The starting design is a 64-residue minibinder that lays its strands and loops across the β-sheet of a predicted SnoaL-like aldol condensation-catalyzing enzyme from Streptomyces.

Target sequence: MSSHQVHFVSEYLETVWNQGQTDLADKYLAADLIQHNPNLPDGREPLVEFIKGFRKQLPDARFEIKRAASSGELVFVHTHFRATATDRGSVVVEIFRLEGGLIVEHWDVRDEIPETTVSGHDVV

Starting binder: MKPVYNENGKLVFEIYDEFSNEEIKIEYKDGETYVKFYEKYFIIEIIFDKNGRFIKVEILRRKR

Structure prediction before any mutation:
Amino acid sequence: MSSHQVHFVSEYLETVWNQGQTDLADKYLAADLIQHNPNLPDGREPLVEFIKGFRKQLPDARFEIKRAASSGELVFVHTHFRATATDRGSVVVEIFRLEGGLIVEHWDVRDEIPETTVSGHDVV
Amino acid sequence: MKPVYNENGKLVFEIYDEFSNEEIKIEYKDGETYVKFYEKYFIIEIIFDKNGRFIKVEILRRKR
Repeated sequence: MSSHQVHFVSEYLETVWNQGQTDLADKYLAADLIQHNPNLPDGREPLVEFIKGFRKQLPDARFEIKRAASSGELVFVHTHFRATATDRGSVVVEIFRLEGGLIVEHWDVRDEIPETTVSGHDVV
Repeated sequence: MKPVYNENGKLVFEIYDEFSNEEIKIEYKDGETYVKFYEKYFIIEIIFDKNGRFIKVEILRRKR
């Protein structure tokens, strides 16, 4: 079910990334996960090691889920990422492909939320 | 759940808005389907080809 897939991916982001419960990664990620973000590794185990380091460097980082959608095997999650509690953050659209009840492939697209302009007004 | 159909009536996208209340618009261009989410700072576009296949996501900065 598409609704199940959306909740599954949302749970993954919250549990593994936001809460740092990387010991639960087997529940969500295929061992041979394909990664399209150039800063993230292929494979579940290297990704788990990356997430551990990420949580050490940025213990307050959080992906706030704004909306989710699906198309076939793909799940799209629009998040607001903040590296620290005071960070303005980034808009991130996460894209996951699910197969056999697991995340097998990941992409993302992101942009930084702009700072105050010279005039003191938001850029957007 | 909100279904999105391309101009030929094929289901291309399903939106689960339990996390959002933002404005959504559907546009068609050259057989492609553009699903547009109007956010405070951005327009997020998800684009499907004439066969209903996902092409890409674009994030565009919004005019004030």

Binder residues Val12, Glu14 and Tyr16 make backbone hydrogen bonds along the target strand running from Ala68 to Ser71. The binder's fifth and sixth strands cover a hydrophobic target patch that includes Phe76, Val91, Val93 and Val109, while its Glu39 and Arg61 form salt bridges with target Arg67 and Asp111, respectively. All structures and binding effects here are computed, and it would take experiments to confirm them. Each round mutates the incumbent, the best binder so far.

Round 1, V12F + F54L, comes out far behind in the prediction. Binder Val12 hydrogen-bonds through its backbone to target Ser71, and binder Phe54 rests on target Leu74, Phe76 and Ile95. The variant cannot be placed reliably. Leucine may cover that patch less fully, or phenylalanine may crowd position 12.

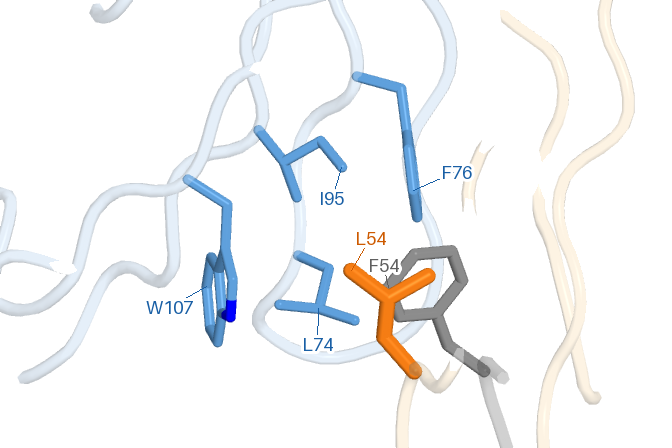
F54L beside target Leu74, Phe76, Ile95 and Trp107, with the old side chain gray, the new one orange and target residues blue. Dashes in these pictures mark polar contacts in a single prediction; the text follows the consensus of the predictions, so the two can differ.

In round 2, V12M + E14V is a much poorer predicted binder, with no dependable pose. The incumbent's Glu14 hydrogen-bonds to target Ser2 and Ser70. Valine has no polar side chain to offer these serines, though the longer methionine at position 12 may also contribute.

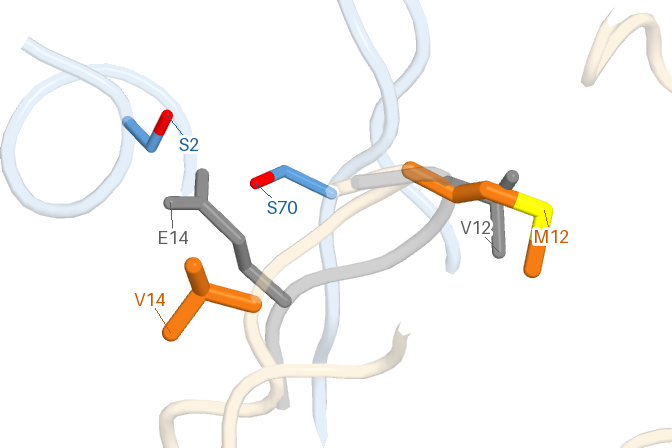
V12M and E14V with target Ser2 and Ser70.

The calculation strongly disfavors round 3, S20W + R61V. Binder Ser20 hydrogen-bonds to target Lys66 and Arg67, while binder Arg61 pairs with target Asp111. Tryptophan may be too bulky for the loop, and valine cannot form a salt bridge, but the variant's placement is too uncertain to check either idea.

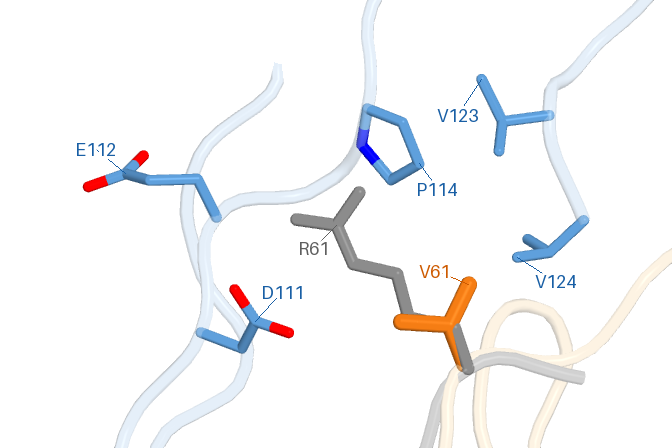
R61V near target Asp111, Pro114 and Val124.

Round 4, F19D + E39D, is predicted to be very damaging and yields no trustworthy complex. Binder Phe19 lies against target Ile65, Arg67 and Ala68, and binder Glu39 meets target Arg67 and His78. Trading an aromatic ring for a charge is more drastic than shortening an acid, which makes F19D the likelier cause.

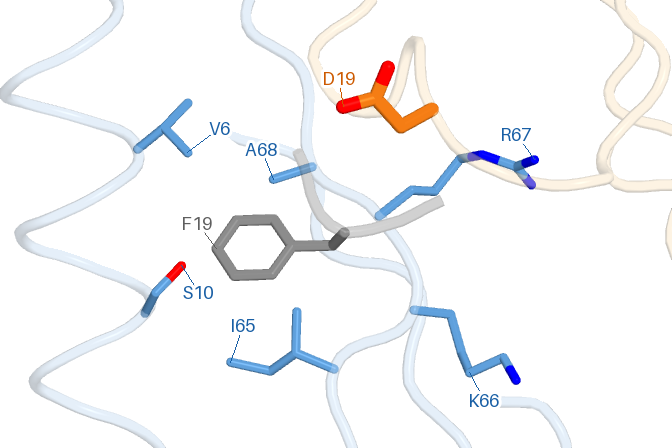
F19D beside target Ile65, Arg67 and Ala68.

E14Q + I46T, in round 5, falls far behind in the prediction. Glutamine could in principle keep the hydrogen bonds to target Ser2 and Ser70, whereas threonine shrinks binder Ile46 and brings a hydroxyl toward target Phe76. Lost hydrophobic packing is plausible, although no clear pose emerges to show it.

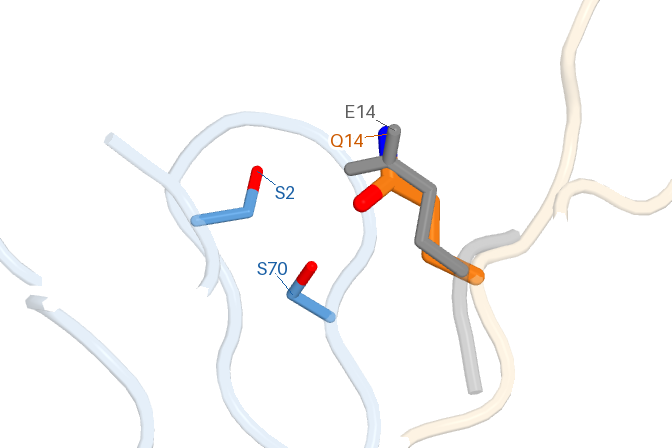
E14Q with target Ser2 and Ser70.

Round 6 tries I46Y + I59K, which the calculation heavily disfavors. Binder Ile46 touches target Phe76, and binder Ile59 nestles among target Val91, Val93 and Val109. The variant finds no settled position, perhaps because tyrosine needs more room or because burying lysine's charge among valines is costly.

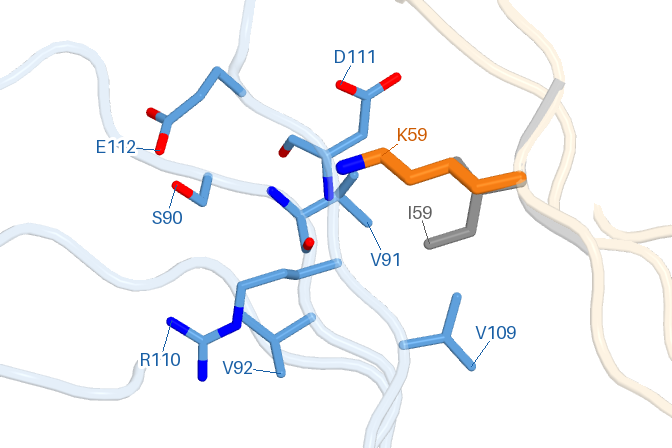
I59K among target Val91, Val109, Arg110 and Asp111.

Round 7, V12H + E18H, gives a poorer predicted binder. The incumbent's Glu18 hydrogen-bonds to target His7, and its Val12 to target Ser71. Histidine may suit the strand less well than valine, but with the new pose uncertain, the contacts do not settle the cause. The starting design remains the incumbent.

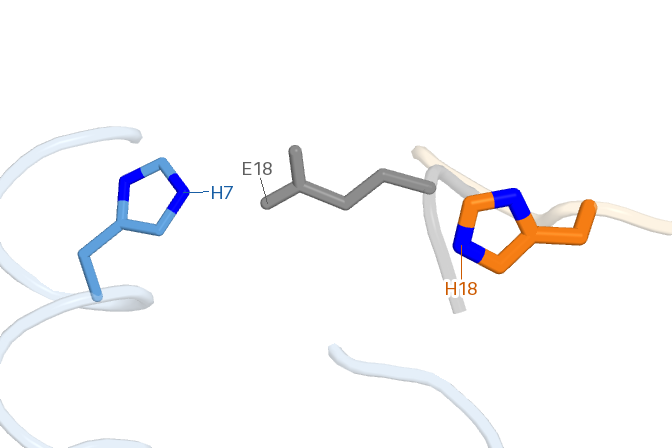
E18H next to target His7.

In round 8, D17T + N51D + I59L comes out ahead in the prediction. Binder Asp17 has no lasting contact, whereas its replacement Thr17 leans on target Arg67 and Ala68; binder Glu23 also gains a salt bridge to that arginine. Leucine at 59 keeps target Val91, Val109 and Arg110 but lets go of Val93, and position 51 stays out of contact. The new loop packing may explain the gain, though no mutation is isolated. All three are carried forward.

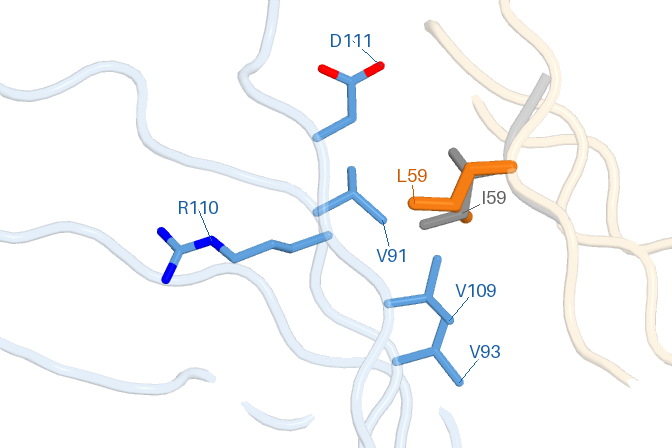
I59L against target Val91, Val93, Val109 and Arg110.

Round 9, F13L + R61Y, is favored by the calculation. Binder Leu13 retains the phenylalanine's contacts with target Ala69 and Phe76, suggesting that an aromatic ring is unnecessary there. Position 61 exchanges its salt bridge to target Asp111 and hydrogen bond to the target's Glu112 backbone for packing against target Pro114 and Val124, nonpolar partners suited to a tyrosine ring. Either change could be responsible, and both join the incumbent.

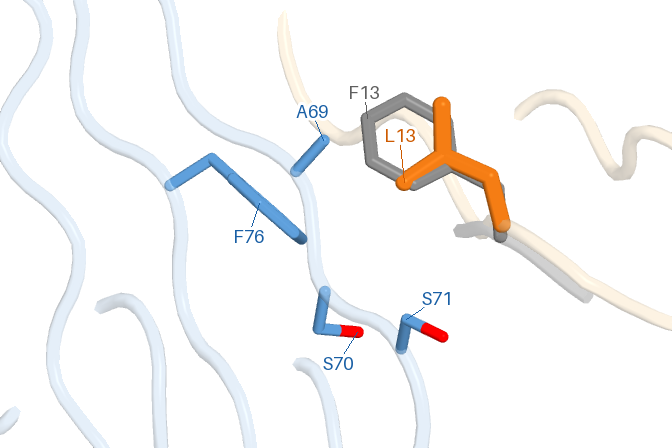
F13L beside target Ala69 and Phe76.

Round 10, E14L + E23L, is a far poorer predicted binder. Binder Leu14 keeps the backbone pairing with target Ser70 but loses the hydrogen bond to target Ser2. Position 23 gives up what is by now only a glancing contact with target Arg67, so the lost polar contact at 14 seems the stronger explanation.

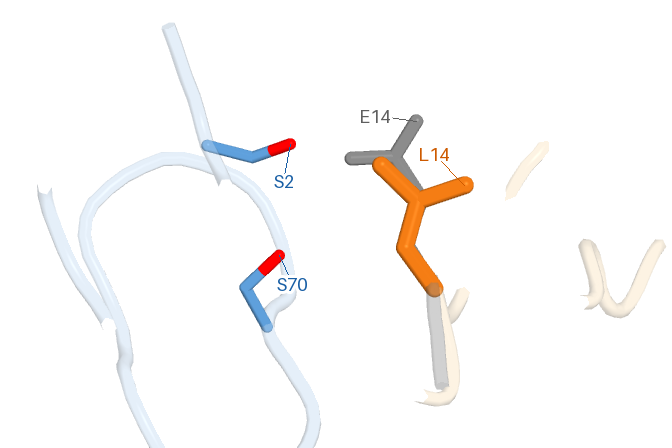
E14L with target Ser2 and Ser70.

Y16W + F48R, in round 11, is predicted to be severely damaging and leaves the pose unresolved. Binder Tyr16 fits against Ser2, Ser3 and Val6 of the target helix and hydrogen-bonds to the Ser3 backbone, while binder Phe48 covers target Ser71. Tryptophan is larger and lacks the hydroxyl, and arginine replaces a nonpolar ring with a charge; either could spoil the fit.

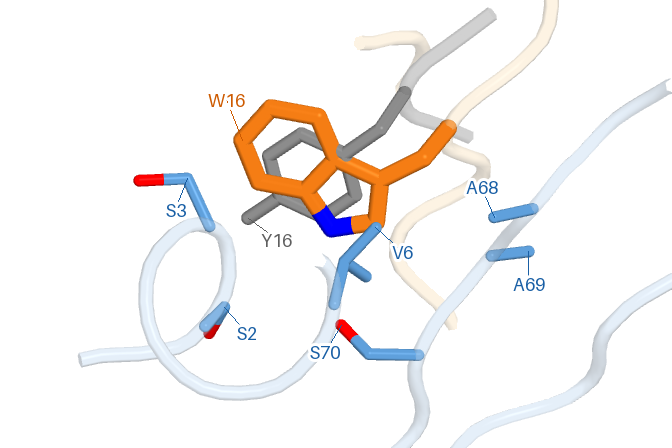
Y16W near target Ser2, Ser3, Val6 and Ala68.

Round 12, E18D + I46N, lands far behind in the prediction, without a credible pose. Binder Glu18 has no persistent contact in this incumbent, so suspicion falls on position 46, where a polar amide replaces the hydrocarbon lying against target Phe76.

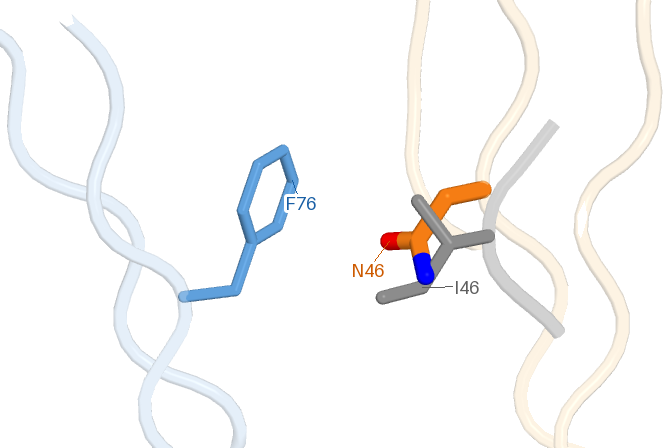
I46N next to target Phe76.

The calculation also strongly disfavors round 13, L13Q + L59W. The incumbent's Leu13 contacts target Ala69 and Phe76, and its Leu59 contacts target Val91, Val109 and Arg110. No reliable complex is found, plausibly because glutamine is too polar for the first site or tryptophan too large for the second.

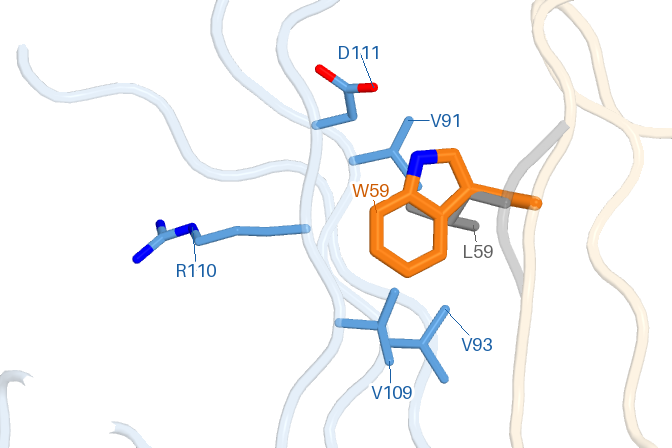
L59W among target Val91, Val93, Val109 and Arg110.

Round 14, E14D + L59N, makes a much poorer predicted binder. Binder Asp14 keeps its backbone bond to target Ser70 but loses target Ser2, suggesting that charge without glutamate's reach is insufficient. Binder Asn59 leaves the target valines to hydrogen-bond with target Asp111, and packing against target Ile95, Ile113 and Pro114 is lost elsewhere. The new polar contacts, including one from binder Glu39 to target His78, apparently do not compensate.

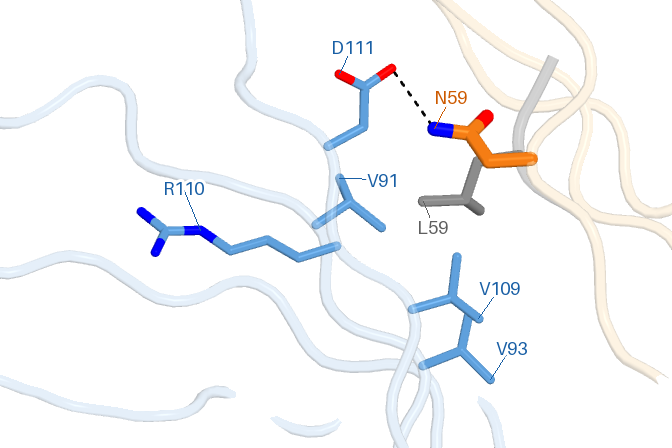
L59N beside target Val91, Val109 and Asp111.

In round 15, E18K + I46Q is predicted to be highly damaging. The binder shifts: position 46 moves from target Phe76 to target Leu58, and the previously free position 18 grazes target Lys56. Binder Glu14 and Tyr16 lose their hydrogen bonds to the target helix. This again fits a need for a nonpolar residue at 46, though the charge reversal at 18 may matter too.

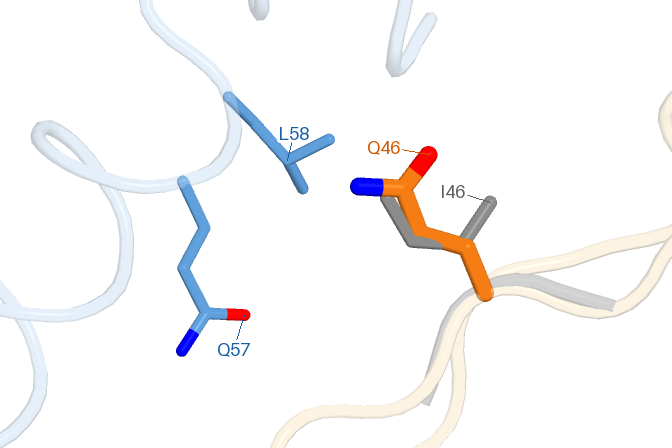
I46Q with target Gln57 and Leu58.

Round 16, E39D + Y61R, is predicted to be advantageous. Binder Asp39 keeps the salt bridge to target Arg67 while giving up contact with target His78. Position 61 returns to arginine, trading packing on target Pro114 and Val124 for the bridge to target Asp111. Both mutations enter the incumbent. Since each swap between arginine and tyrosine comes with another mutation, neither residue is shown to be superior. The acceptance of Asp39 does strengthen the case against F19D in round 4.

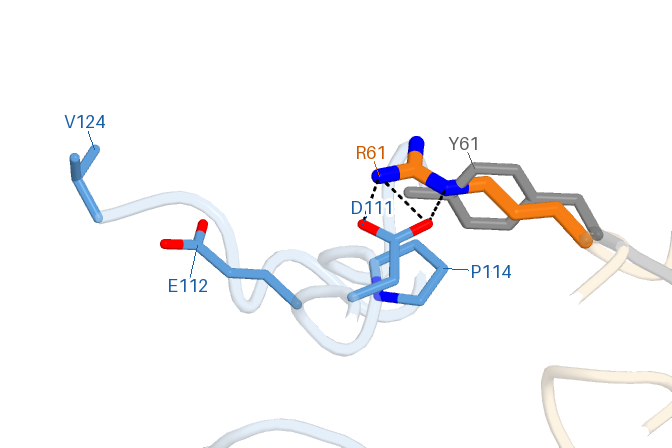
Y61R near target Asp111, Glu112, Pro114 and Val124.

R53K + E58R, in round 17, is predicted to be tolerated, finishing about level with the incumbent. Neither binder position has a stable target contact before or after, which may be why even a charge reversal matters little. The pair is not kept.

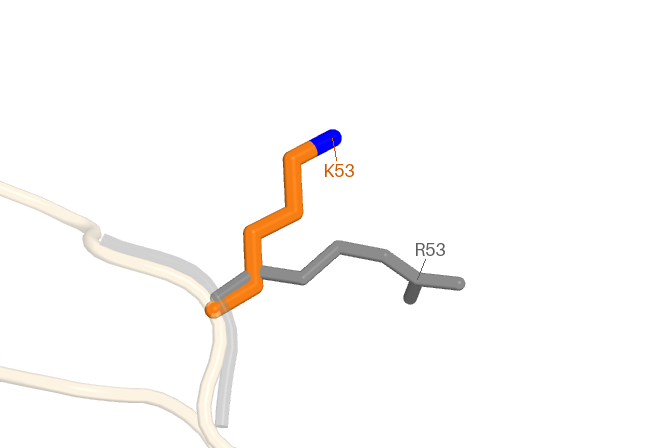
R53K, with no target residue close enough to be drawn.

Round 18, V12I + E14L + D39Y, comes out far behind in the prediction. Binder Ile12 preserves the backbone bond to target Ser71, but leucine at 14 again loses target Ser2. Tyrosine at 39 abandons the bridge to target Arg67 and lies against target Lys66, His78 and Val91. Elsewhere, binder Tyr41 moves from target Ile113 to Val123, and binder Tyr16 and Arg61 gain hydrogen bonds. These additions seem not to offset the lost acidic side chains.

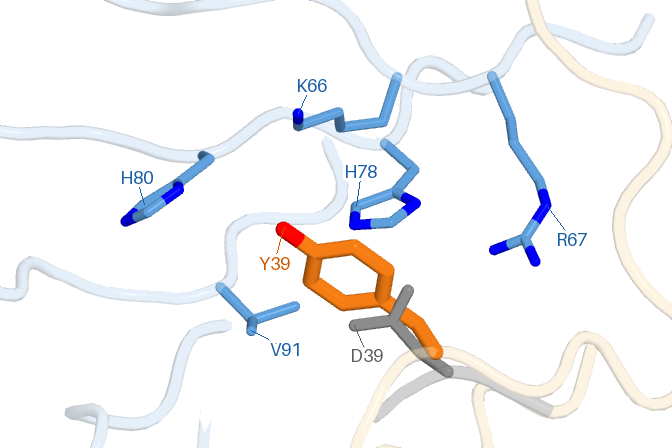
D39Y among target Lys66, Arg67, His78 and Val91.

Round 19, E14I + T17F + V57R, is sharply disfavored by the calculation, and its placement is uncertain. Binder Val57 sits amid target Phe76, Val93, Ile95 and Val109, an unpromising site for a long, charged arginine. Removing the polar group facing target Ser2, or enlarging the residue against target Arg67, could also contribute.

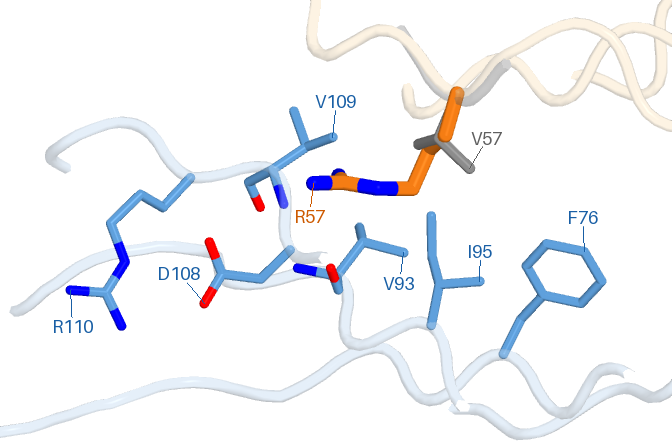
V57R against target Phe76, Val93, Ile95 and Val109.

The best design overall is the incumbent from round 16, carrying F13L + D17T + E39D + N51D + I59L. It is a far better predicted binder than the start, and its interface is modelled with confidence.

Final binder: MKPVYNENGKLVLEIYTEFSNEEIKIEYKDGETYVKFYDKYFIIEIIFDKDGRFIKVELLRRKR

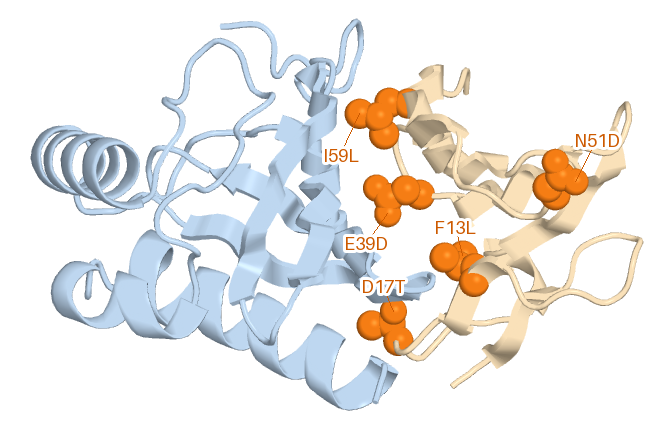
The final complex, with the target pale blue, the binder pale orange and side chains that differ from the start as orange spheres.

Against this target, the predictions favor a binder that pairs its backbone with the Ala68 to Ser71 strand and covers the neighbouring sheet with fitted hydrophobic side chains. On the binder, that means aliphatic residues at 13, 46, 57 and 59 and phenylalanine at 54, supported by the untested Phe42 and Ile44. Around this core, they favor binder Glu14 and Tyr16 facing the target helix, threonine at 17 and an acid at 39 beside target Arg67, and at 61 either arginine for target Asp111 or tyrosine for the nearby nonpolar surface.

Because mutations always come in groups, these preferences are inferences. The calculations most consistently disfavor variants that replace binder Glu14 or put polar, charged or oversized side chains against target Phe76 and the adjoining valines, even when new hydrogen bonds appear in exchange.